Researcher: We're working on 2-amino-4-hydroxy-6-hydroxymethyldihydropteridine pyrophosphokinase from a Saprospiraceae bacterium, an enzyme of folate biosynthesis. The target sequence is: MSKPVFLLLGSNMGASEKLLALAVVEIKKSCGVVESMSALYRSQAWGYEDQSDFVNQVVKIRTGLAPTDLLETILGIEKSLGRERDGRRWQSRLLDIDILFYDHQVIDLPDLKIPHPRIAERNFTLVPLMEIARDFLHPSLGATIEELYLQCADTLEVQKIEC
The binder is an 87-residue minibinder, and its starting sequence is: VDEEALKLIKQLRVIARKPKALLEFFKRKMEEILEAKDGEDSEELFEKYKERFEKIMKKLEKKFEKIVKKLIKRIRKNRRKRRKRRR
Where does it sit?

Modeller: On a patch made of the target's Glu146–Gln151 helix, the loop from Cys152 to Glu157, and nearby Trp46 and Arg134. The binder's first helix does most of the work. Its Lys18 hydrogen-bonds to the target's backbone at Tyr149 and Cys152, Val14 packs on Thr155 and Glu157, and Leu22 packs on Leu150. Its second helix adds a few contacts. The structures are predicted, and every binding effect here comes from a model's scoring of the predicted interface, not from an experiment.

Researcher: The first variant has Arg17→Tyr, Phe25→Ala, Arg52→Glu and Lys59→Asn. In the baseline, Arg17 grazes the target's Glu157, Phe25 packs on Glu146, Glu147 and Leu150, Arg52 forms a salt bridge with Glu147, and Lys59 has no steady contact. What's the binding outcome of these substitutions?

Modeller: A predicted reduction, so the baseline stays. The model no longer gives a placement it trusts, so no new contacts can be read. One likely factor is that Glu52 would set a negative charge near the target's Glu147, but four changes came together and the blame can't be divided.

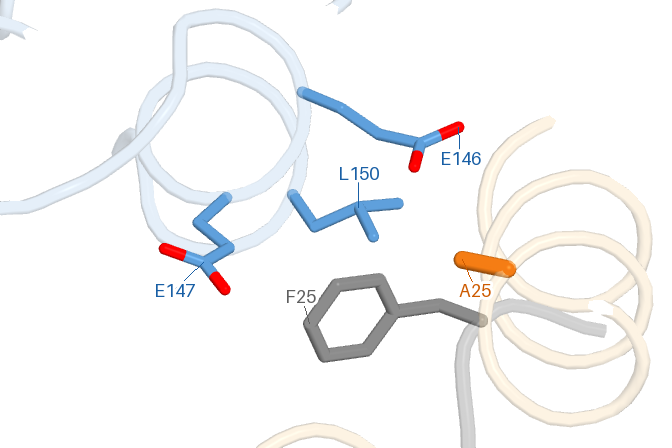
Phe25→Ala on the binder, old side chain gray and new one orange, with the target's Glu146, Glu147 and Leu150 in blue. Dashes in these pictures mark polar contacts in a single prediction; the description keeps to bonds found in a majority of the models.

Researcher: Next is Glu4→Lys alone, near the start of helix one. Glu4 has no steady contact with the target. How's binding affected?

Modeller: It isn't, really, according to the prediction, and the baseline stays. Lys4 finds no steady contact either. Reversing a charge probably matters little where the side chain meets nothing.

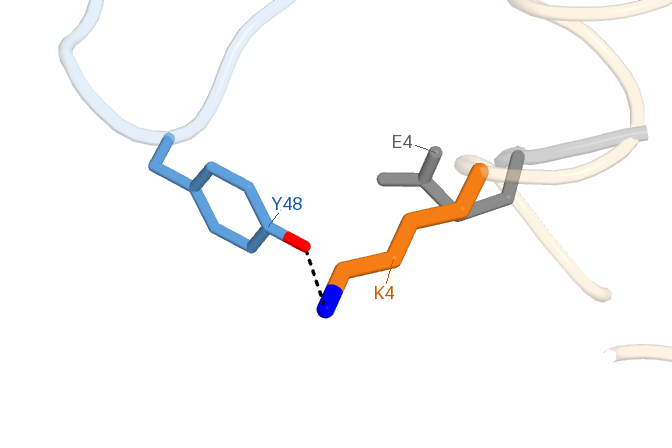
Glu4→Lys on the binder, with the target's Tyr48.

Researcher: Now Lys7→Arg, Lys18→Asp, Phe25→Tyr and Lys29→Glu, all in helix one. Lys18 holds the target's backbone at Tyr149 and Cys152 and packs on Tyr149. Phe25 is on its Glu146, Glu147 and Leu150, while Lys7 and Lys29 touch nothing steadily. Does this variant enhance binding of the binder to the target?

Modeller: No, it is predicted to reduce binding, and by a lot. The baseline stays. The binder's position is again uncertain, so the new contacts are unknown. Asp18 is shorter than lysine and oppositely charged, so it probably can't replace those backbone hydrogen bonds, though the other three changes may contribute.

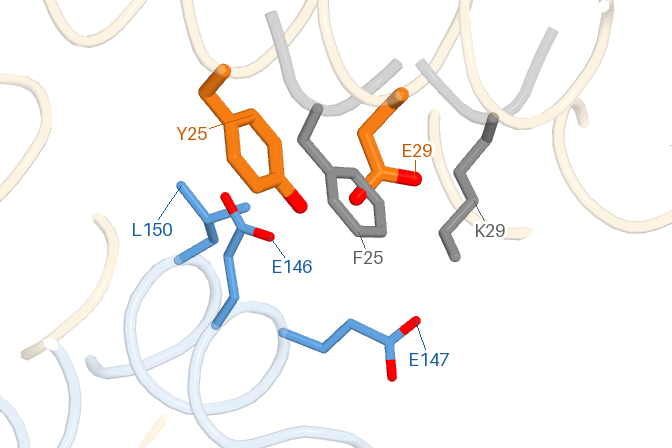
Phe25→Tyr and Lys29→Glu, with the variant laid onto the earlier design's pose, beside the target's Glu146, Glu147 and Leu150.

Researcher: Take Phe25→Gln by itself, then. Phe25 still packs on the target's Glu146, Glu147 and Leu150. What's the binding outcome?

Modeller: A reduction, by the prediction, and the baseline stays. There is no dependable pose to read contacts from. This variant does isolate position 25, and the likely reason is that a polar amide is a poor substitute for an aromatic ring against Leu150.

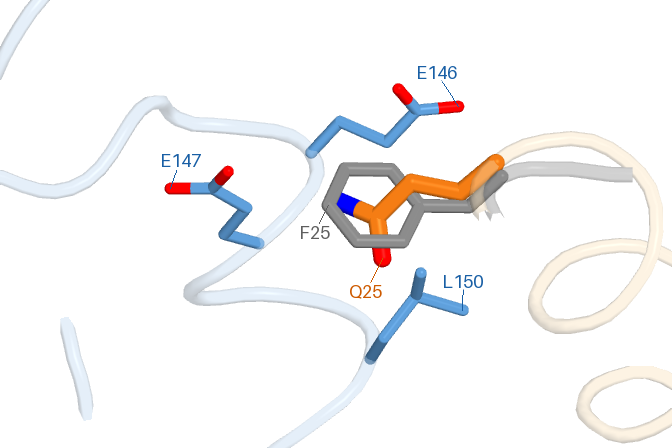
Phe25→Gln on the binder, with the target's Glu146, Glu147 and Leu150.

Researcher: The next variant combines Lys7→Phe, Phe25→Trp and Glu31→Lys. Lys7 and Glu31 have no steady contact, and Phe25 has the same three neighbours as before. How's binding affected by these substitutions?

Modeller: Positively, with a large predicted gain, so all three are carried forward in a new baseline. Phe7 now packs on the target's Trp46, and Trp25 keeps Glu146, Glu147 and Leu150. Lys31 still touches nothing. The added aromatic surface is the likely reason, but Phe7 and Trp25 weren't tested apart.

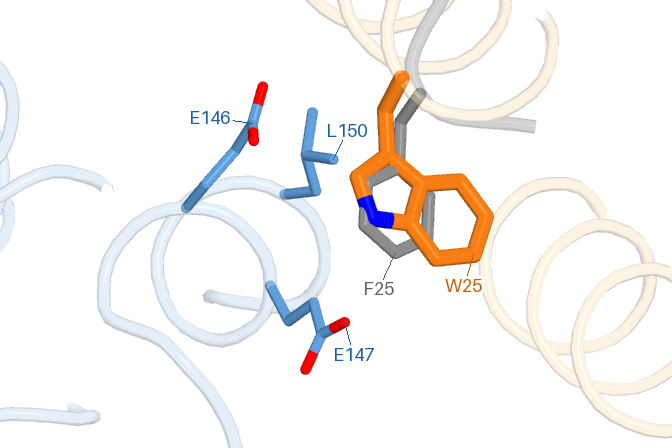
Phe25→Trp on the binder, with the target's Glu146, Glu147 and Leu150.

Researcher: On that baseline, consider Arg17→Glu, Leu22→Met, Leu60→Met and Ile67→Phe. Arg17 now forms a salt bridge with the target's Glu157, and Leu22 packs on Leu150. From helix two, Leu60 grazes Leu150 and Ile67 grazes Thr155. Does the variant enhance binding?

Modeller: No, the model expects much weaker binding, and the baseline stays. Met22 keeps Leu150 and Phe67 packs more fully on Thr155, but Glu17 and Met60 have no steady contact. Glu17 and the target's Glu157 are both negative, so repulsion is a plausible cause, though not an isolated one.

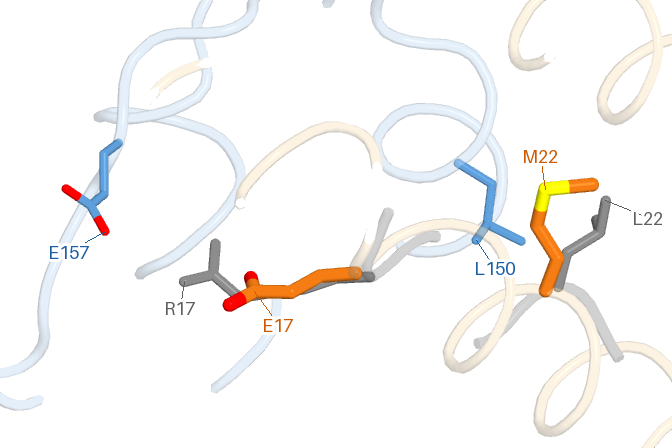
Leu22→Met and Arg17→Glu on the binder, with the target's Leu150 and Glu157.

Researcher: What about Glu3→Thr, Gln11→Leu and Leu60→Phe? Gln11 hydrogen-bonds to the target's Thr155 and packs on it, Leu60 grazes Leu150, and Glu3 has no steady contact. What's the binding outcome?

Modeller: A large reduction, as predicted, so the baseline stays. The variant has no reliable placement, which leaves its contacts unknown. Leucine's side chain can't hydrogen-bond to Thr155 as glutamine's does, which may be part of it, but the three changes can't be separated.

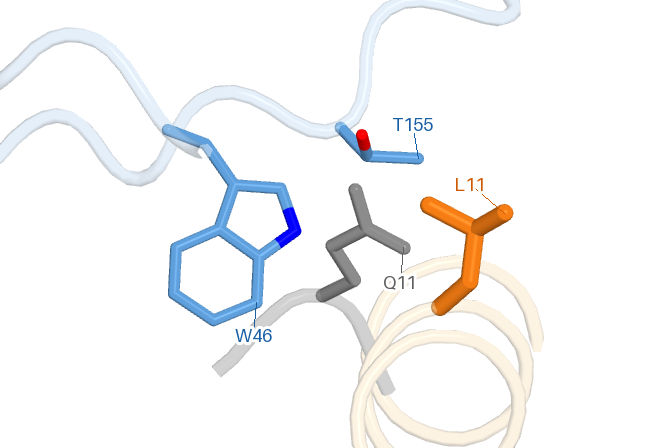
Gln11→Leu on the binder, with the target's Trp46 and Thr155.

Researcher: Next come Arg13→Lys, Ala21→Ser and Leu22→Ser. Arg13 forms a salt bridge with the target's Glu157, Leu22 packs on Leu150, and Ala21 just reaches Leu150. How's binding affected?

Modeller: Negatively, in the prediction, and the baseline stays. Lys13 makes no steady contact despite keeping the positive charge. Ser22 has only a marginal touch on Leu150, and Ser21 is much as Ala21 was. A small polar serine probably suits the greasy Leu150 poorly, but the loss at position 13 is mixed in.

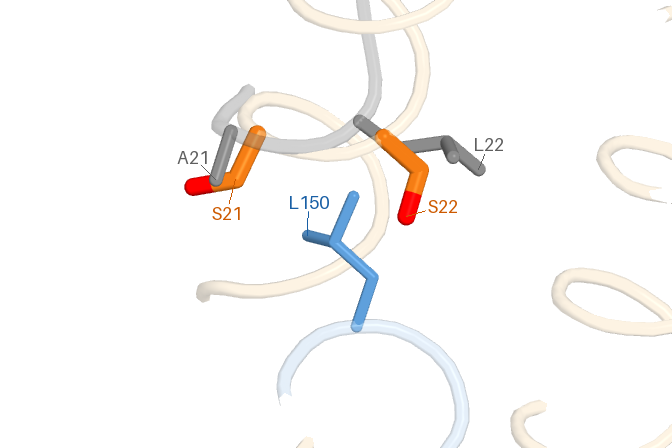
Leu22→Ser and Ala21→Ser on the binder, with the target's Leu150.

Researcher: Val14→Ala is on its own. Val14 sits mid-helix, packing on the target's Thr155 and Glu157. Does this variant enhance binding of the binder to the target?

Modeller: No, it is predicted to reduce binding strongly, so the baseline stays. The whole pose shifts. Ala14 only grazes the target's Asp154 and Thr155, and three contacts elsewhere go: Arg13's salt bridge with Glu157, Ile15's packing on Thr155 and Lys18's packing on Tyr149. Alanine is smaller, so it probably fills this spot too poorly to hold the helix in place.

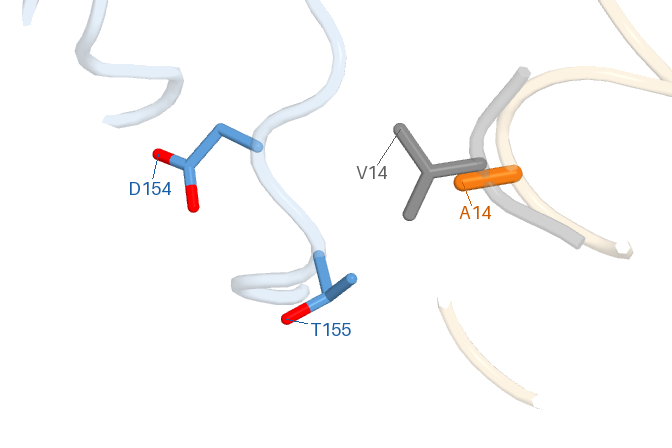
Val14→Ala, with the old binder laid onto the new pose, beside the target's Asp154 and Thr155.

Researcher: Then there's Arg17→Met, Lys18→Asp and Lys63→Arg. Arg17 pairs with the target's Glu157, Lys18 holds the backbone at Tyr149 and Cys152, and Lys63 in helix two packs on Thr155. What's the binding outcome?

Modeller: A predicted reduction, again a large one, and the baseline stays. No trustworthy pose emerges, so the new contacts can't be described. Met17 has no charge to pair with Glu157, and Asp18 reverses the charge of Lys18. Either could contribute, and the variant doesn't say which.

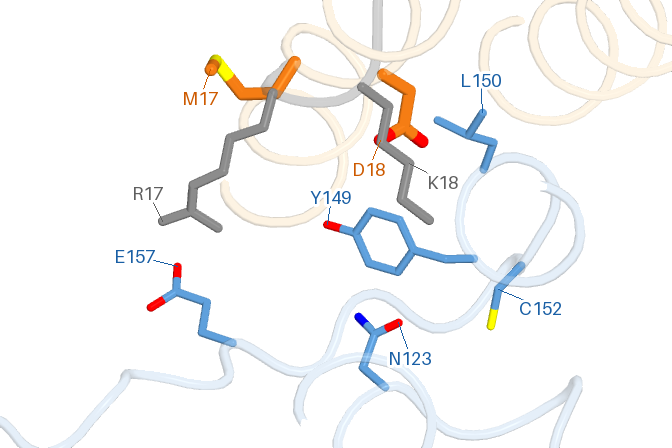
Lys18→Asp and Arg17→Met on the binder, with the target's Asn123, Tyr149, Leu150, Cys152 and Glu157.

Researcher: Try Lys10→His, Lys29→Gly, Arg52→Met and Leu60→Val. Lys10 grazes the target's Gln44 and Glu157, Lys29 grazes Glu147, Arg52 has its salt bridge with Glu147, and Leu60 grazes Leu150. How's binding affected by the set?

Modeller: It isn't, to any meaningful degree, in the prediction. The baseline stays, so none of these is carried forward. His10 hydrogen-bonds to Glu157, Met52 packs on Glu147 and Gln151, and the binder's Arg28 now packs on the target's Arg134. Gly29 and Val60 lose their slight contacts. Gains and losses may cancel, but the set can't show that.

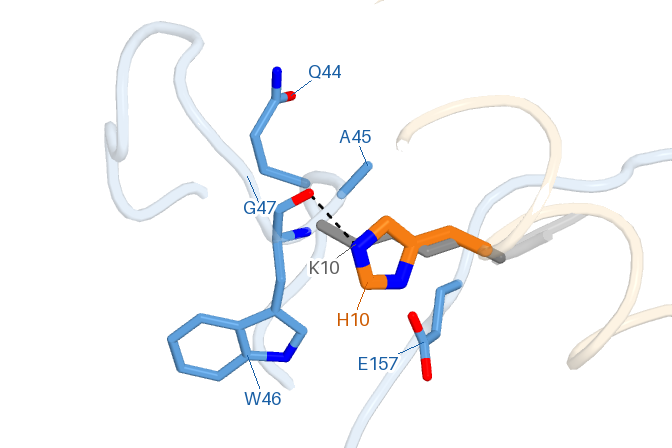
Lys10→His on the binder, with the target's Gln44, Ala45, Trp46, Gly47 and Glu157.

Researcher: And Lys29→His alone, where Lys29 only grazes the target's Glu147? Does it enhance binding?

Modeller: No, predicted binding is essentially unaltered, and the baseline stays. His29 has no steady contact. The lysine's touch was slight to begin with, so losing it probably costs little.

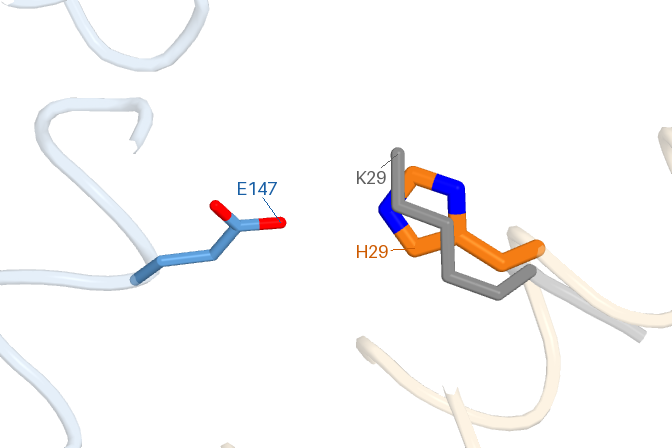
Lys29→His on the binder, with the target's Glu147.

Researcher: The next set is Phe7→Leu, Arg13→Asp, Leu22→Met and Leu60→Ile. Phe7 packs on the target's Trp46, Arg13 pairs with Glu157, Leu22 packs on Leu150, and Leu60 grazes Leu150. What's the binding outcome?

Modeller: A reduction, on the model's estimate, and the baseline stays. Leu7 still packs on Trp46, Met22 still packs on Leu150, and Ile60 keeps its slight touch. Asp13 has no steady contact. It shares a negative charge with the target's Glu157, which makes it a reasonable suspect but not a proven one.

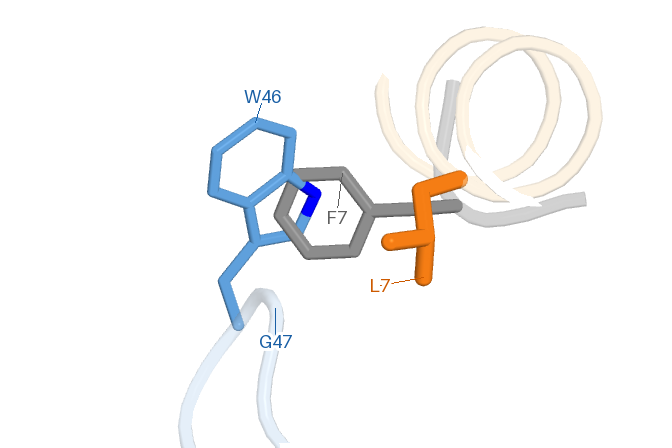
Phe7→Leu on the binder, with the target's Trp46 and Gly47.

Researcher: Here is Arg52→Met by itself, in helix two. Arg52 forms the salt bridge with the target's Glu147. How's binding affected?

Modeller: Positively, the model predicts, by a plain margin, so Met52 joins the baseline. It packs on Glu147, and at the far end of the site the binder's Glu4 now packs on the target's Trp46. The contacts don't fully explain why giving up a salt bridge helps. Methionine's nonpolar packing may simply be worth more here.

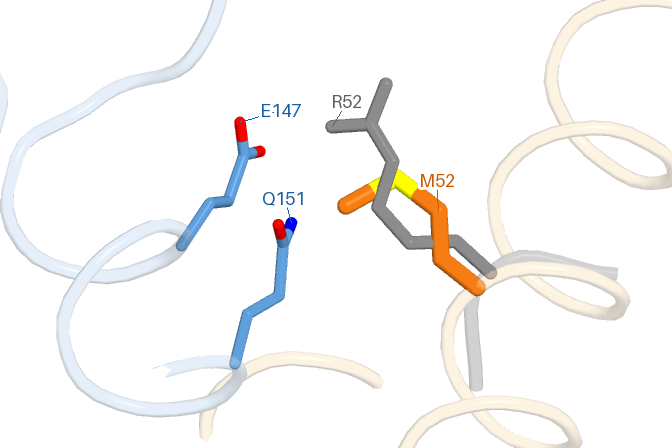
Arg52→Met on the binder, with the target's Glu147 and Gln151.

Researcher: With Met52 in place, take Lys10→Arg, Leu34→Ala, Lys63→Gln and Ile67→Leu. Lys10 packs on the target's Glu157, Lys63 packs on Thr155, Ile67 grazes Thr155, and Leu34 touches nothing steadily. Does the variant enhance binding?

Modeller: Yes, it is predicted to enhance binding, again plainly, and all four changes enter the baseline. Gln63 hydrogen-bonds to the target's backbone at Ala153, and Gln11 regains a hydrogen bond to Thr155. Arg10 still packs on Glu157, Leu67 still grazes Thr155, and Ala34 remains without contact. The new hydrogen bonds are a likely reason, though the four changes share the credit.

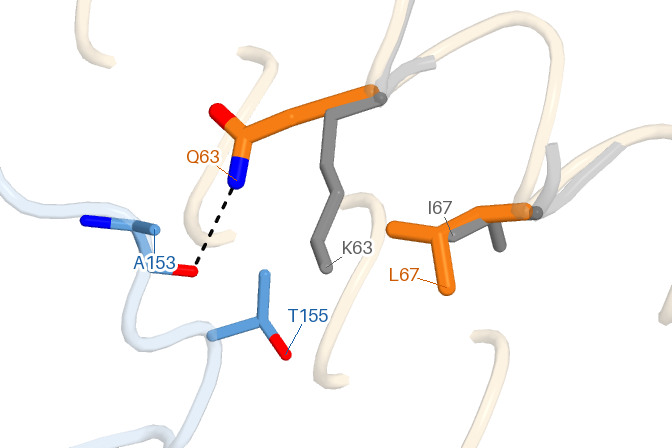
Lys63→Gln and Ile67→Leu on the binder, with the target's Ala153 and Thr155.

Researcher: Now Glu4→Lys, Leu22→Ala and Leu60→Lys. Glu4 packs on the target's Trp46, Leu22 packs on Leu150, and Leu60 currently has no steady contact. What's the binding outcome?

Modeller: A large predicted reduction, so the baseline stays. Lys4 and Lys60 have no steady contact, and Ala22 only grazes Leu150. Alanine's smaller side chain probably covers Leu150 poorly, but this variant alone can't single it out.

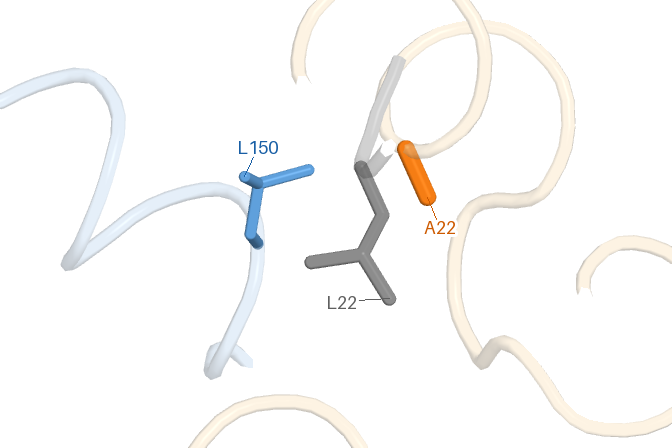
Leu22→Ala on the binder, with the target's Leu150.

Researcher: What of Glu3→Lys alone? Glu3 packs on the target's Trp46 in this baseline. How's binding affected?

Modeller: It isn't, really, as far as the prediction shows, and the baseline stays. Lys3 makes a lighter contact with Trp46. The site probably depends little on this side chain.

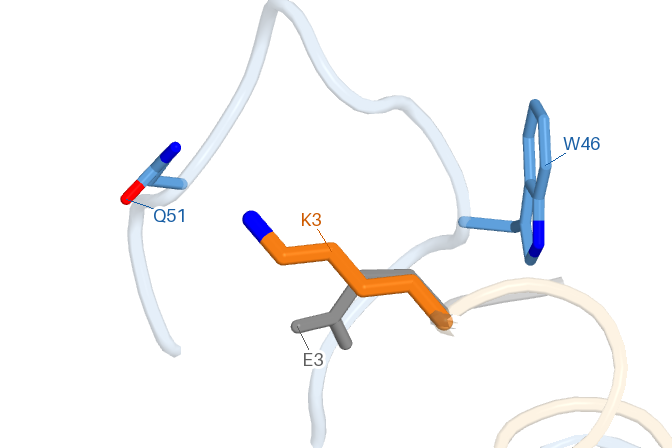
Glu3→Lys on the binder, with the target's Trp46 and Gln51.

Researcher: And Glu4→Lys alone, with Glu4 also packing on Trp46? Does it enhance binding?

Modeller: No, predicted binding is about the same, and the baseline stays. Lys4 packs on the target's Trp46 just as Glu4 did, so the charge seems to matter little. It also suggests that the earlier large loss with Glu4→Lys came mainly from Leu22→Ala, Leu60→Lys or the combination.

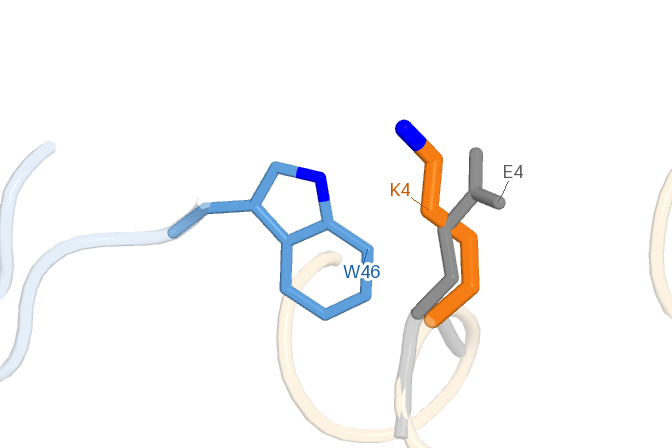
Glu4→Lys on the binder, with the target's Trp46.

Researcher: So which design is the overall best?

Modeller: The baseline with Phe7, Arg10, Trp25, Lys31, Ala34, Met52, Gln63 and Leu67. It is predicted to bind far better than the starting design, with a confidently modelled interface. Its sequence is: VDEEALFLIRQLRVIARKPKALLEWFKRKMKEIAEAKDGEDSEELFEKYKEMFEKIMKKLEKQFEKLVKKLIKRIRKNRRKRRKRRR

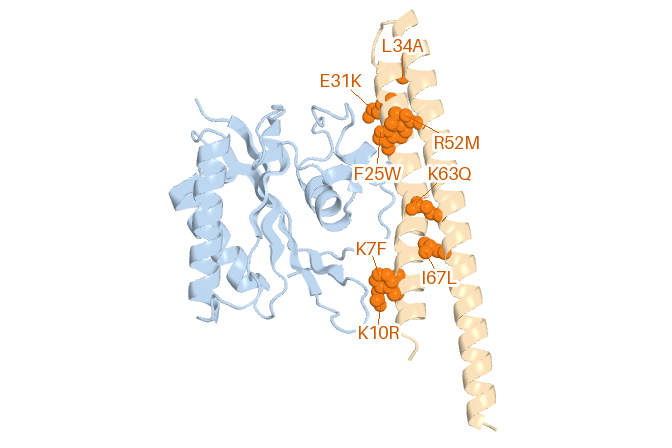
The whole final complex, target pale blue and binder pale orange, with the side chains that differ from the start as orange spheres.

Researcher: What does this target want from a binder?

Modeller: The predictions favor a first helix that carries most of the interface. Position 25 wants a large aromatic against the target's Glu146, Glu147 and Leu150. Glutamine alone weakens predicted binding there, and alanine and tyrosine appear only in groups that fall. Position 14 wants valine, since trimming it to alanine is costly by itself. Position 22 favors leucine on Leu150. Methionine keeps that contact, while serine and alanine mostly lose it, though all three were tested only in groups.

Researcher: And the polar positions?

Modeller: Arginine at 13 and 17 suits the target's Glu157, lysine at 18 suits the backbone at Tyr149 and Cys152, and glutamine at 11 suits Thr155. Replacements at these four came only in losing groups, so that support is indirect. Phenylalanine at 7 covers Trp46. In helix two, methionine at 52 is favored on its own evidence, and glutamine at 63 as part of a group.

Researcher: What should be avoided?

Modeller: Negative side chains facing the target's Glu147 or Glu157, small or polar ones against Leu150, and aspartate at 18. The charge warning is an inference from mixed variants. Positions 3, 4 and 29 look tolerant, so the predictions favor spending design effort elsewhere.